Client: The target is a YdhG-like domain-containing protein from Chloroflexota.

Target sequence: MAENNHQTFEAFLIHYPVSVQKLARNARTLIQAAMPASVEQFDPSANLIAYGLDRSYKGLVCGITLHKAYINIMFAQGASLPDPQGLLQGTGKLARHIRVERMADLEAPEIRSLLETALQRKTQ

Starting nanobody, numbered sequentially: DVQLVESGGGLVQPGGSLRLSCAASESISNILFLAWYRQGPGEQRELVAVISEDGSTHYADSVKGRFTISRDNAKNMVYLLMSNLRPEDTAVYYCNRWLGEPWGQGTQVTVSS

The predicted pose of the binder on its target:
Amino acid sequence: MAENNHQTFEAFLIHYPVSVQKLARNARTLIQAAMPASVEQFDPSANLIAYGLDRSYKGLVCGITLHKAYINIMFAQGASLPDPQGLLQGTGKLARHIRVERMADLEAPEIRSLLETALQRKTQ
Amino acid sequence: DVQLVESGGGLVQPGGSLRLSCAASESISNILFLAWYRQGPGEQRELVAVISEDGSTHYADSVKGRFTISRDNAKNMVYLLMSNLRPEDTAVYYCNRWLGEPWGQGTQVTVSS
Repeated sequence: MAENNHQTFEAFLIHYPVSVQKLARNARTLIQAAMPASVEQFDPSANLIAYGLDRSYKGLVCGITLHKAYINIMFAQGASLPDPQGLLQGTGKLARHIRVERMADLEAPEIRSLLETALQRKTQ
Repeated sequence: DVQLVESGGGLVQPGGSLRLSCAASESISNILFLAWYRQGPGEQRELVAVISEDGSTHYADSVKGRFTISRDNAKNMVYLLMSNLRPEDTAVYYCNRWLGEPWGQGTQVTVSS
């Protein structure tokens, strides 16, 4: 299962610039370390890799959206997450994101805290 | 690019029913999350209902028990069946992929006596 997802992940990435691929690989590592049992799903039409407790929207925790020069780490219920460092961006009622333009943006320890809090809220 | 076009809106009395349709220009079978949103006068667009690729559904609390989202992948259609409509359901309704852009023109639903 994990090996099959790796092949699907690489096939998904090949359509993006190499710099974006590098960001996405590193974001995936962070997400999977925080949520090792998560279900990973791919939607090329939305440029989205989704991570959740199951395949449903109710179980959806976060994801990666891929763009031409950056990625976003998306939090499905991000508006309700404690964000004392102000990392979360977005104006919708529910979803928020962290813009990742460089590898250094992934080094903020608050990203791991946000991922863990988002997961805990889905499992309560 | 998948284009999603809303239709089926109209004027309806409180307590009435209405079925909205969303026609996709391409296959929706691999789209993970399809959703209906609405925007009332002077309000932000809000999520109303989501249907996942696996067929599971999610609803905003304000519509739970009254609205039903469905998808027909063979016809590339998404539906929103609205029952027991209330004046506060008055809005422009939009169909989109979750987090998708751009937005269509939507379809107006007006609930008034």

Consultant: All structures and outcomes here are computed, not measured, so real binding may differ.

Client: What does Ser56→Pro in the nanobody's CDR2 do?

Consultant: It ranks far worse. Serine only grazes the target's own Ser56, yet with proline the binder cannot be placed reliably. Proline's rigid backbone may distort the loop.

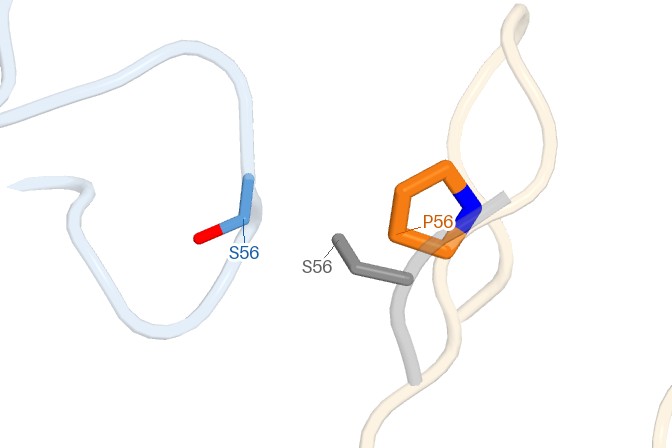
Ser56→Pro near target Ser56, with the old side chain gray, the new one orange and target residues blue. These views use one predicted model apiece and draw its polar contacts as dashes; a bond that most other predictions lack is treated as absent in the text.

Client: And Glu53→Asp, in the same loop?

Consultant: Computed binding drops sharply. Glutamate forms a salt bridge with target Arg55, while the mutant has no dependable binding mode. Aspartate keeps the charge but may hold it awkwardly close to the backbone.

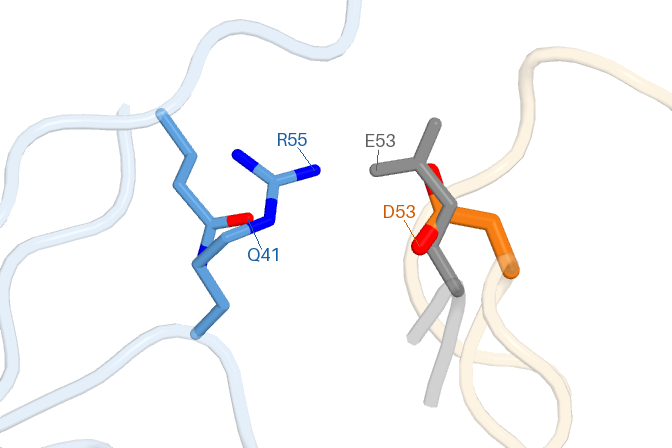
Glu53→Asp with target Gln41 and Arg55.

Client: What about Phe33→His in CDR1 with Ser52→Ala in CDR2?

Consultant: That mutant is expected to be a much weaker binder. Phe33 rests against target Ser56, Tyr57 and Leu60, and Ser52 hydrogen-bonds to the backbone of that tyrosine. Histidine is more polar and alanine lacks the hydroxyl, so either could explain why no clear complex emerges.

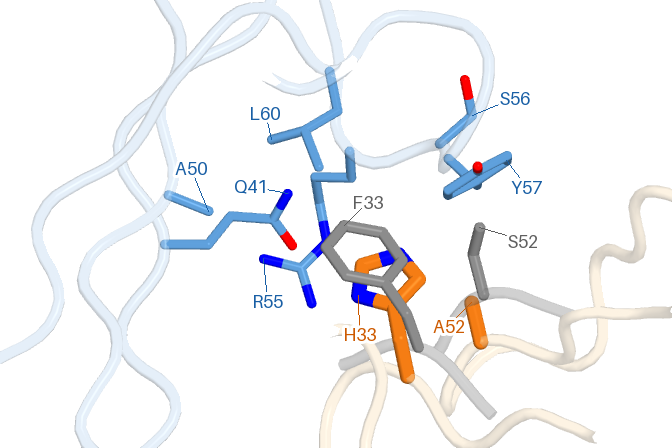
Phe33→His and Ser52→Ala near target Ser56, Tyr57 and Leu60.

Client: Phe33→Val with Asp54→Glu?

Consultant: It underperforms badly in silico, and its placement is uncertain. CDR2's Asp54 only brushes target Arg55 and Ser56, so I suspect the loss of the ring at 33, though the pair cannot be separated.

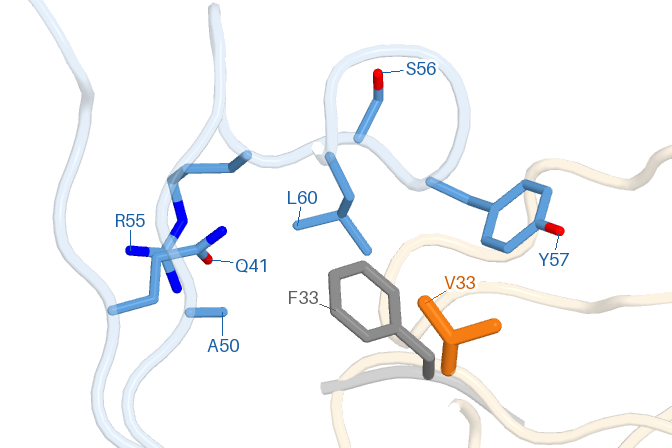
Phe33→Val near target Tyr57 and Leu60.

Client: How does Leu34→Met fare alongside Glu53→Asp?

Consultant: It ranks far worse. Neither residue at CDR1 position 34 touches the target consistently, and Asp53 keeps the bridge to target Arg55. The binder's Trp98 trades target Leu48 for Met74, but these contacts do not explain so large a drop.

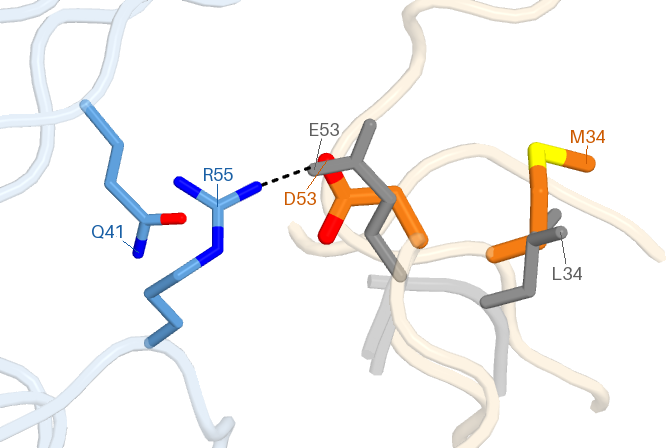
Glu53→Asp and Leu34→Met, with target Gln41 and Arg55.

Client: And Ser56→Thr?

Consultant: Computed binding is essentially unchanged, so the template stays. Threonine skims target Ser56 just as serine does, and its extra methyl seems to add nothing.

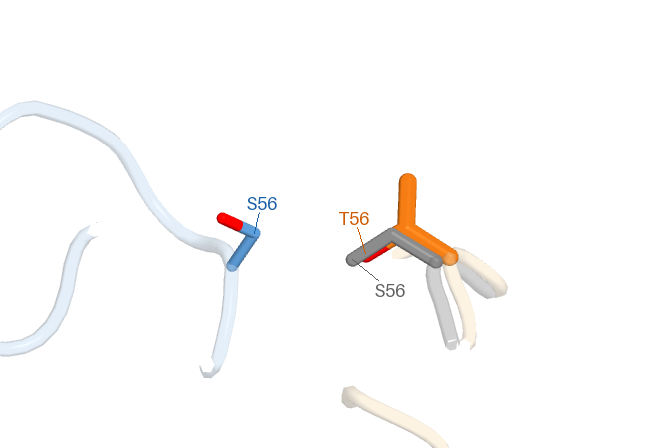
Ser56→Thr near target Ser56.

Client: What happens with Leu32→Arg in CDR1?

Consultant: It is predicted to impair binding severely. Leucine lies against target Gln41, Phe42 and Asp43, with a backbone hydrogen bond to Asp43. The mutant finds no convincing position, perhaps because a long, charged side chain fits this strand poorly.

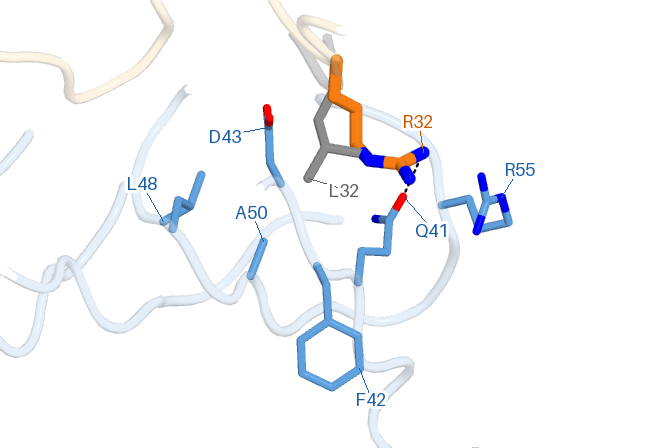
Leu32→Arg beside target Gln41, Phe42 and Asp43.

Client: Leu32→Ser with Ser52→Asp?

Consultant: Computed binding falls steeply, and no trustworthy complex forms. Serine offers the target's strand less surface than leucine, while aspartate puts a charge where Ser52 bonds to the backbone of target Tyr57. Either may be responsible.

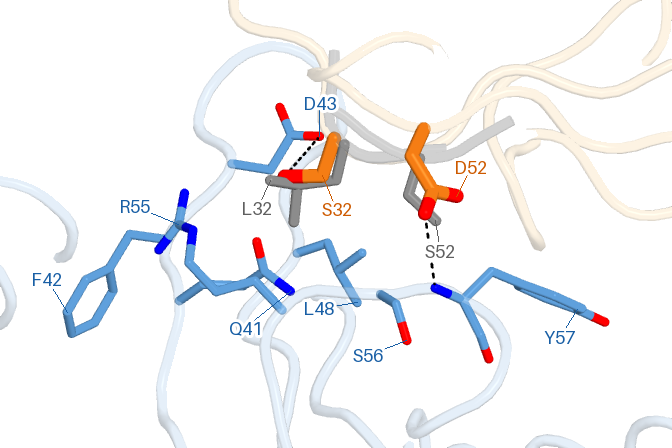
Leu32→Ser and Ser52→Asp near target Phe42, Asp43 and Tyr57.

Client: What about Glu53→Ser with Leu99→Tyr in CDR3?

Consultant: This mutant ranks better and becomes the template. Leu99 touches only target Met74, whereas tyrosine also reaches Ala95 and His97 and hydrogen-bonds to the histidine. Ser53 gives up the salt bridge and just grazes target Gln41 and Arg55, so that bridge is dispensable here. The larger ring plausibly helps, but neither mutation is isolated.

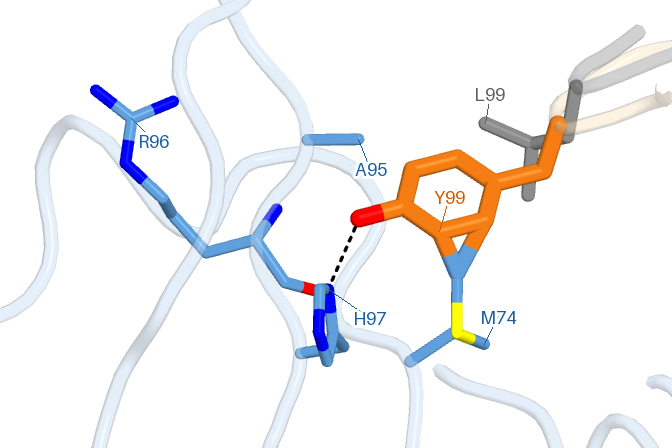
Leu99→Tyr with target Met74, Ala95 and His97.

Client: Leu32→Arg together with Ser56→Arg?

Consultant: It ranks far below the new template and cannot be positioned with confidence. Leucine's fit against the target's strand is at stake again. Arg32 is damaging alone, so this says little about arginine at the peripheral position 56.

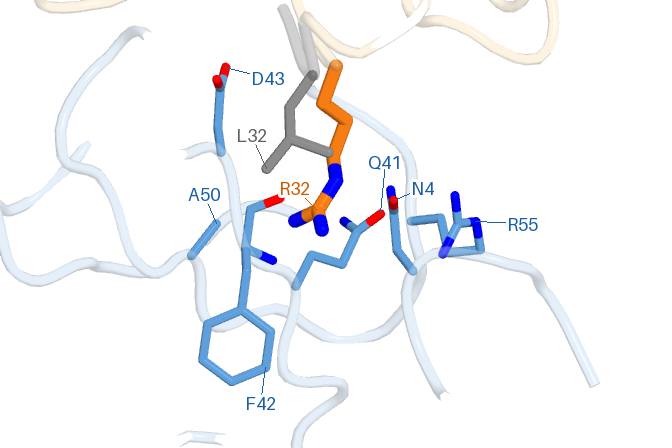
Leu32→Arg, laid onto the earlier design's pose, near target Gln41, Phe42 and Asp43.

Client: And Leu32→Phe with Tyr99→Asp?

Consultant: A much weaker binder is expected. Phe32 keeps leucine's contacts, while Asp99 still touches target Met74 and Ala95 but loses His97. The binder's Ser52 also loses its hydrogen bond, although its Arg45 gains a backbone bond to target Lys93 and its Trp98 meets Met74. A charge against nonpolar residues is the likelier problem, but that is unproven.

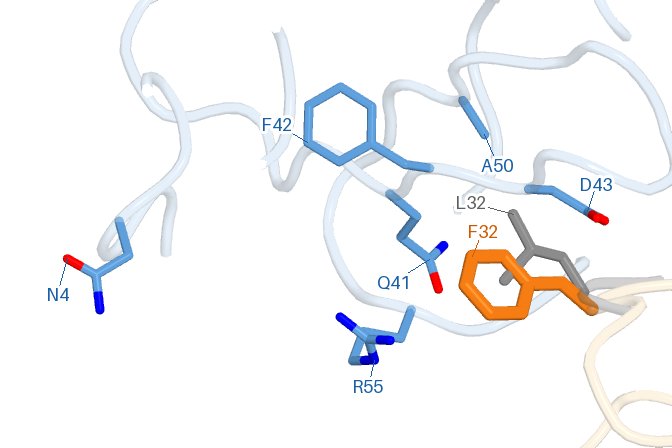
Leu32→Phe beside target Gln41, Phe42 and Asp43.

Client: How about His58→Asp in CDR2 with Gly100→Ala in CDR3?

Consultant: The pair is predicted to improve binding, and both join the template. Asp58 leans on target Tyr57 as histidine does, and position 100 makes no lasting contact either way. The binder's Phe33 gains target Ala50. Alanine might steady the loop, but the contacts leave the cause open.

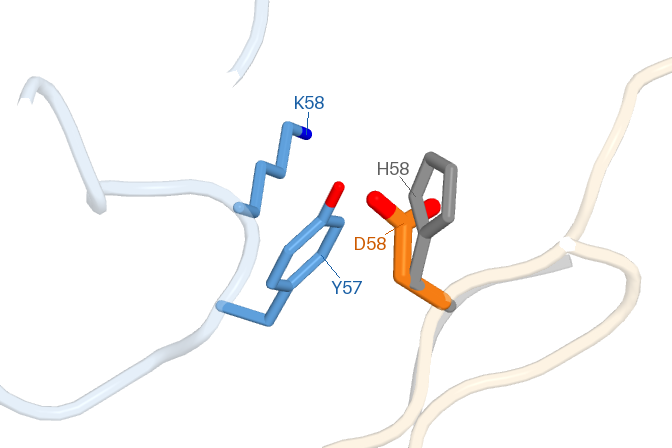
His58→Asp near target Tyr57 and Lys58.

Client: Phe33→Met with Arg97→Lys?

Consultant: Computed binding goes down a long way. Met33 keeps target Tyr57 and Leu60 but loses Leu48, Ala50 and Ser56. In CDR3, Lys97 retains the hydrogen bond to target Ser45's backbone and the contact with Ala46, but no longer nestles against Ser45. Both cover less surface, so either could contribute.

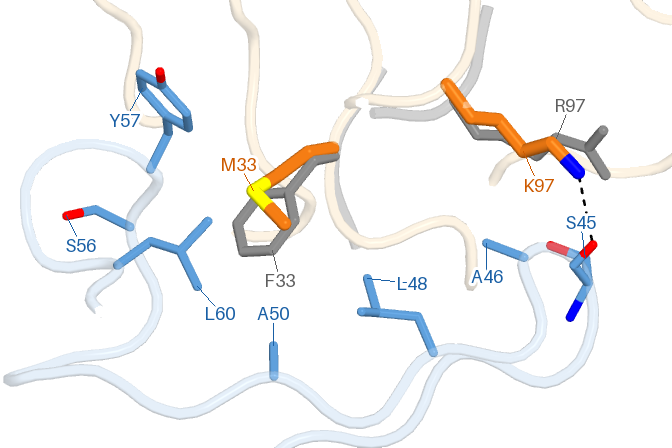
Phe33→Met and Arg97→Lys near target Ser45, Ala46, Leu48 and Tyr57.

Client: What does Trp98→Leu in CDR3 do?

Consultant: It outperforms the template in silico and replaces it. Tryptophan touches target Leu48, Tyr57, Leu60, Met74 and Ala76, while leucine keeps only Tyr57. However, the binder's Tyr99 now reaches target Leu60, its Ala100 meets Ala46 and its Gln44 meets Thr91. Tyr99 lets go of target His97, and Phe33 of Ala50. The smaller side chain may let its neighbors settle more comfortably.

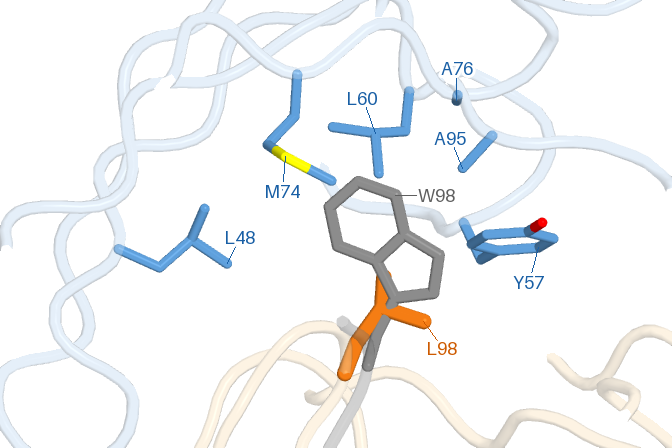
Trp98→Leu among target Leu48, Tyr57, Leu60, Met74 and Ala76.

Client: Leu32→Asp with Asp54→Thr?

Consultant: That ranks far worse, with no reliable arrangement of the two proteins. Aspartate replaces leucine's nonpolar surface with a charge that target Asp43 may repel. Threonine also removes the negative charge lying against target Arg55, so the cause could be shared.

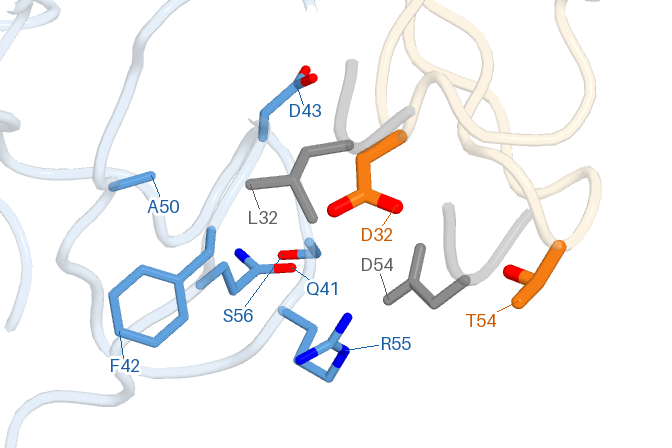
Leu32→Asp and Asp54→Thr near target Asp43 and Arg55.

Client: And Ser52→Thr with Asp58→Phe?

Consultant: It is expected to be a weaker binder. Thr52 touches target Ser56 and Tyr57 but lacks serine's hydrogen bond to the backbone. Phe58 contacts that tyrosine as aspartate does, and the binder's Asp54 slips off target Arg55. The added bulk may displace CDR2, though either mutation could do that.

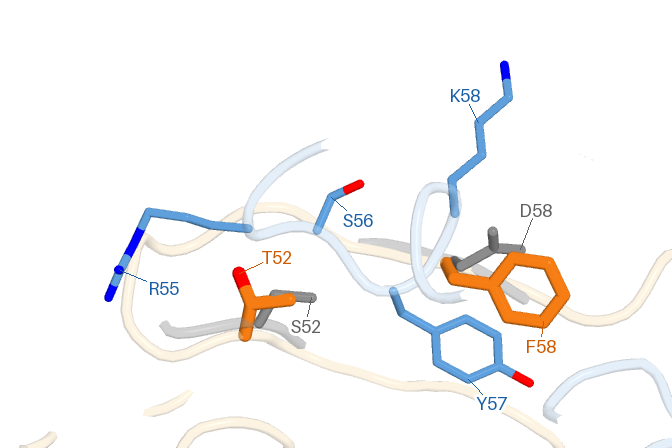
Ser52→Thr and Asp58→Phe near target Arg55, Ser56 and Tyr57.

Client: What about Phe33→Ile?

Consultant: It is predicted to impair binding greatly. Phenylalanine spans target Leu48, Ser56, Tyr57 and Leu60, while isoleucine reaches only Tyr57. The binder's Ser52 and Asp54 also lose contact with target Ser56 and Arg55, respectively. Hydrophobicity alone seems insufficient without the broad ring.

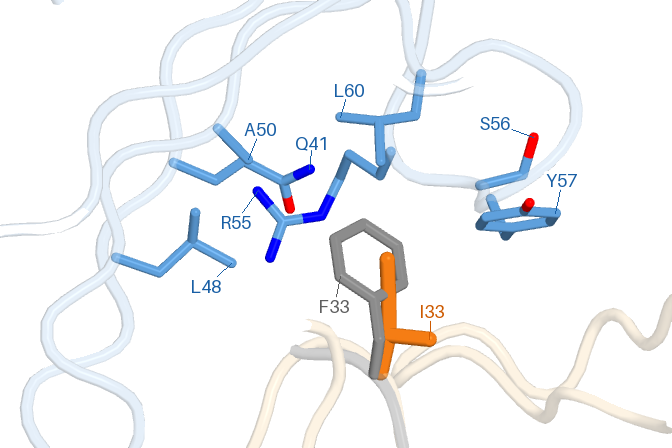
Phe33→Ile near target Leu48, Ser56, Tyr57 and Leu60.

Client: Which design comes out best overall?

Consultant: The one carrying Glu53→Ser, His58→Asp, Trp98→Leu, Leu99→Tyr and Gly100→Ala. It ranks far better than the start, with a confidently predicted interface.

Final sequence: DVQLVESGGGLVQPGGSLRLSCAASESISNILFLAWYRQGPGEQRELVAVISSDGSTDYADSVKGRFTISRDNAKNMVYLLMSNLRPEDTAVYYCNRLYAEPWGQGTQVTVSS

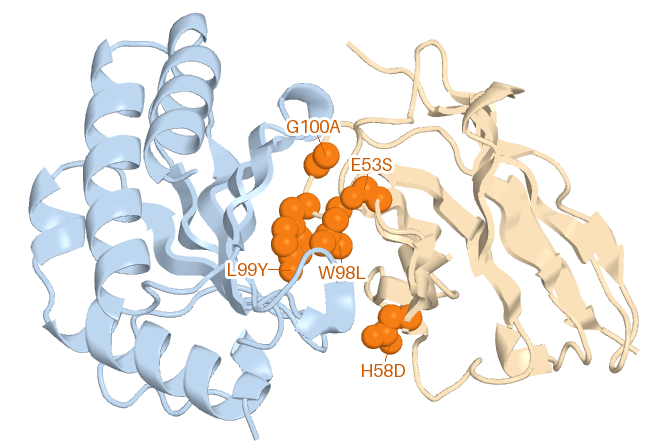
The final complex, with the target pale blue, the binder pale orange and side chains that differ from the start as orange spheres.

Client: So what does this target want from a binder?

Consultant: The predictions favor surrounding target Tyr57 with the binder's Phe33, Leu47, Val50, Asp58 and Leu98, while Ser52 hydrogen-bonds to its backbone. They favor a large nonpolar ring at 33, leucine at 32 along the target's Gln41–Asp43 strand, and leucine over tryptophan at 98. The best design also sets Tyr99 against target Leu60, Met74 and Ala95. Around this core, binder Arg97 bonds to target Ser45, binder Gln44 to target Thr91, and binder Glu46 to target Lys93.

They disfavor arginine at 32, isoleucine at 33, aspartate at 53 and proline at 56. Other replacements at 32, 33 and 52, and aspartate at 99, also fare poorly, though only in pairs. Neither a salt bridge nor a longer list of contacts guarantees better predicted binding.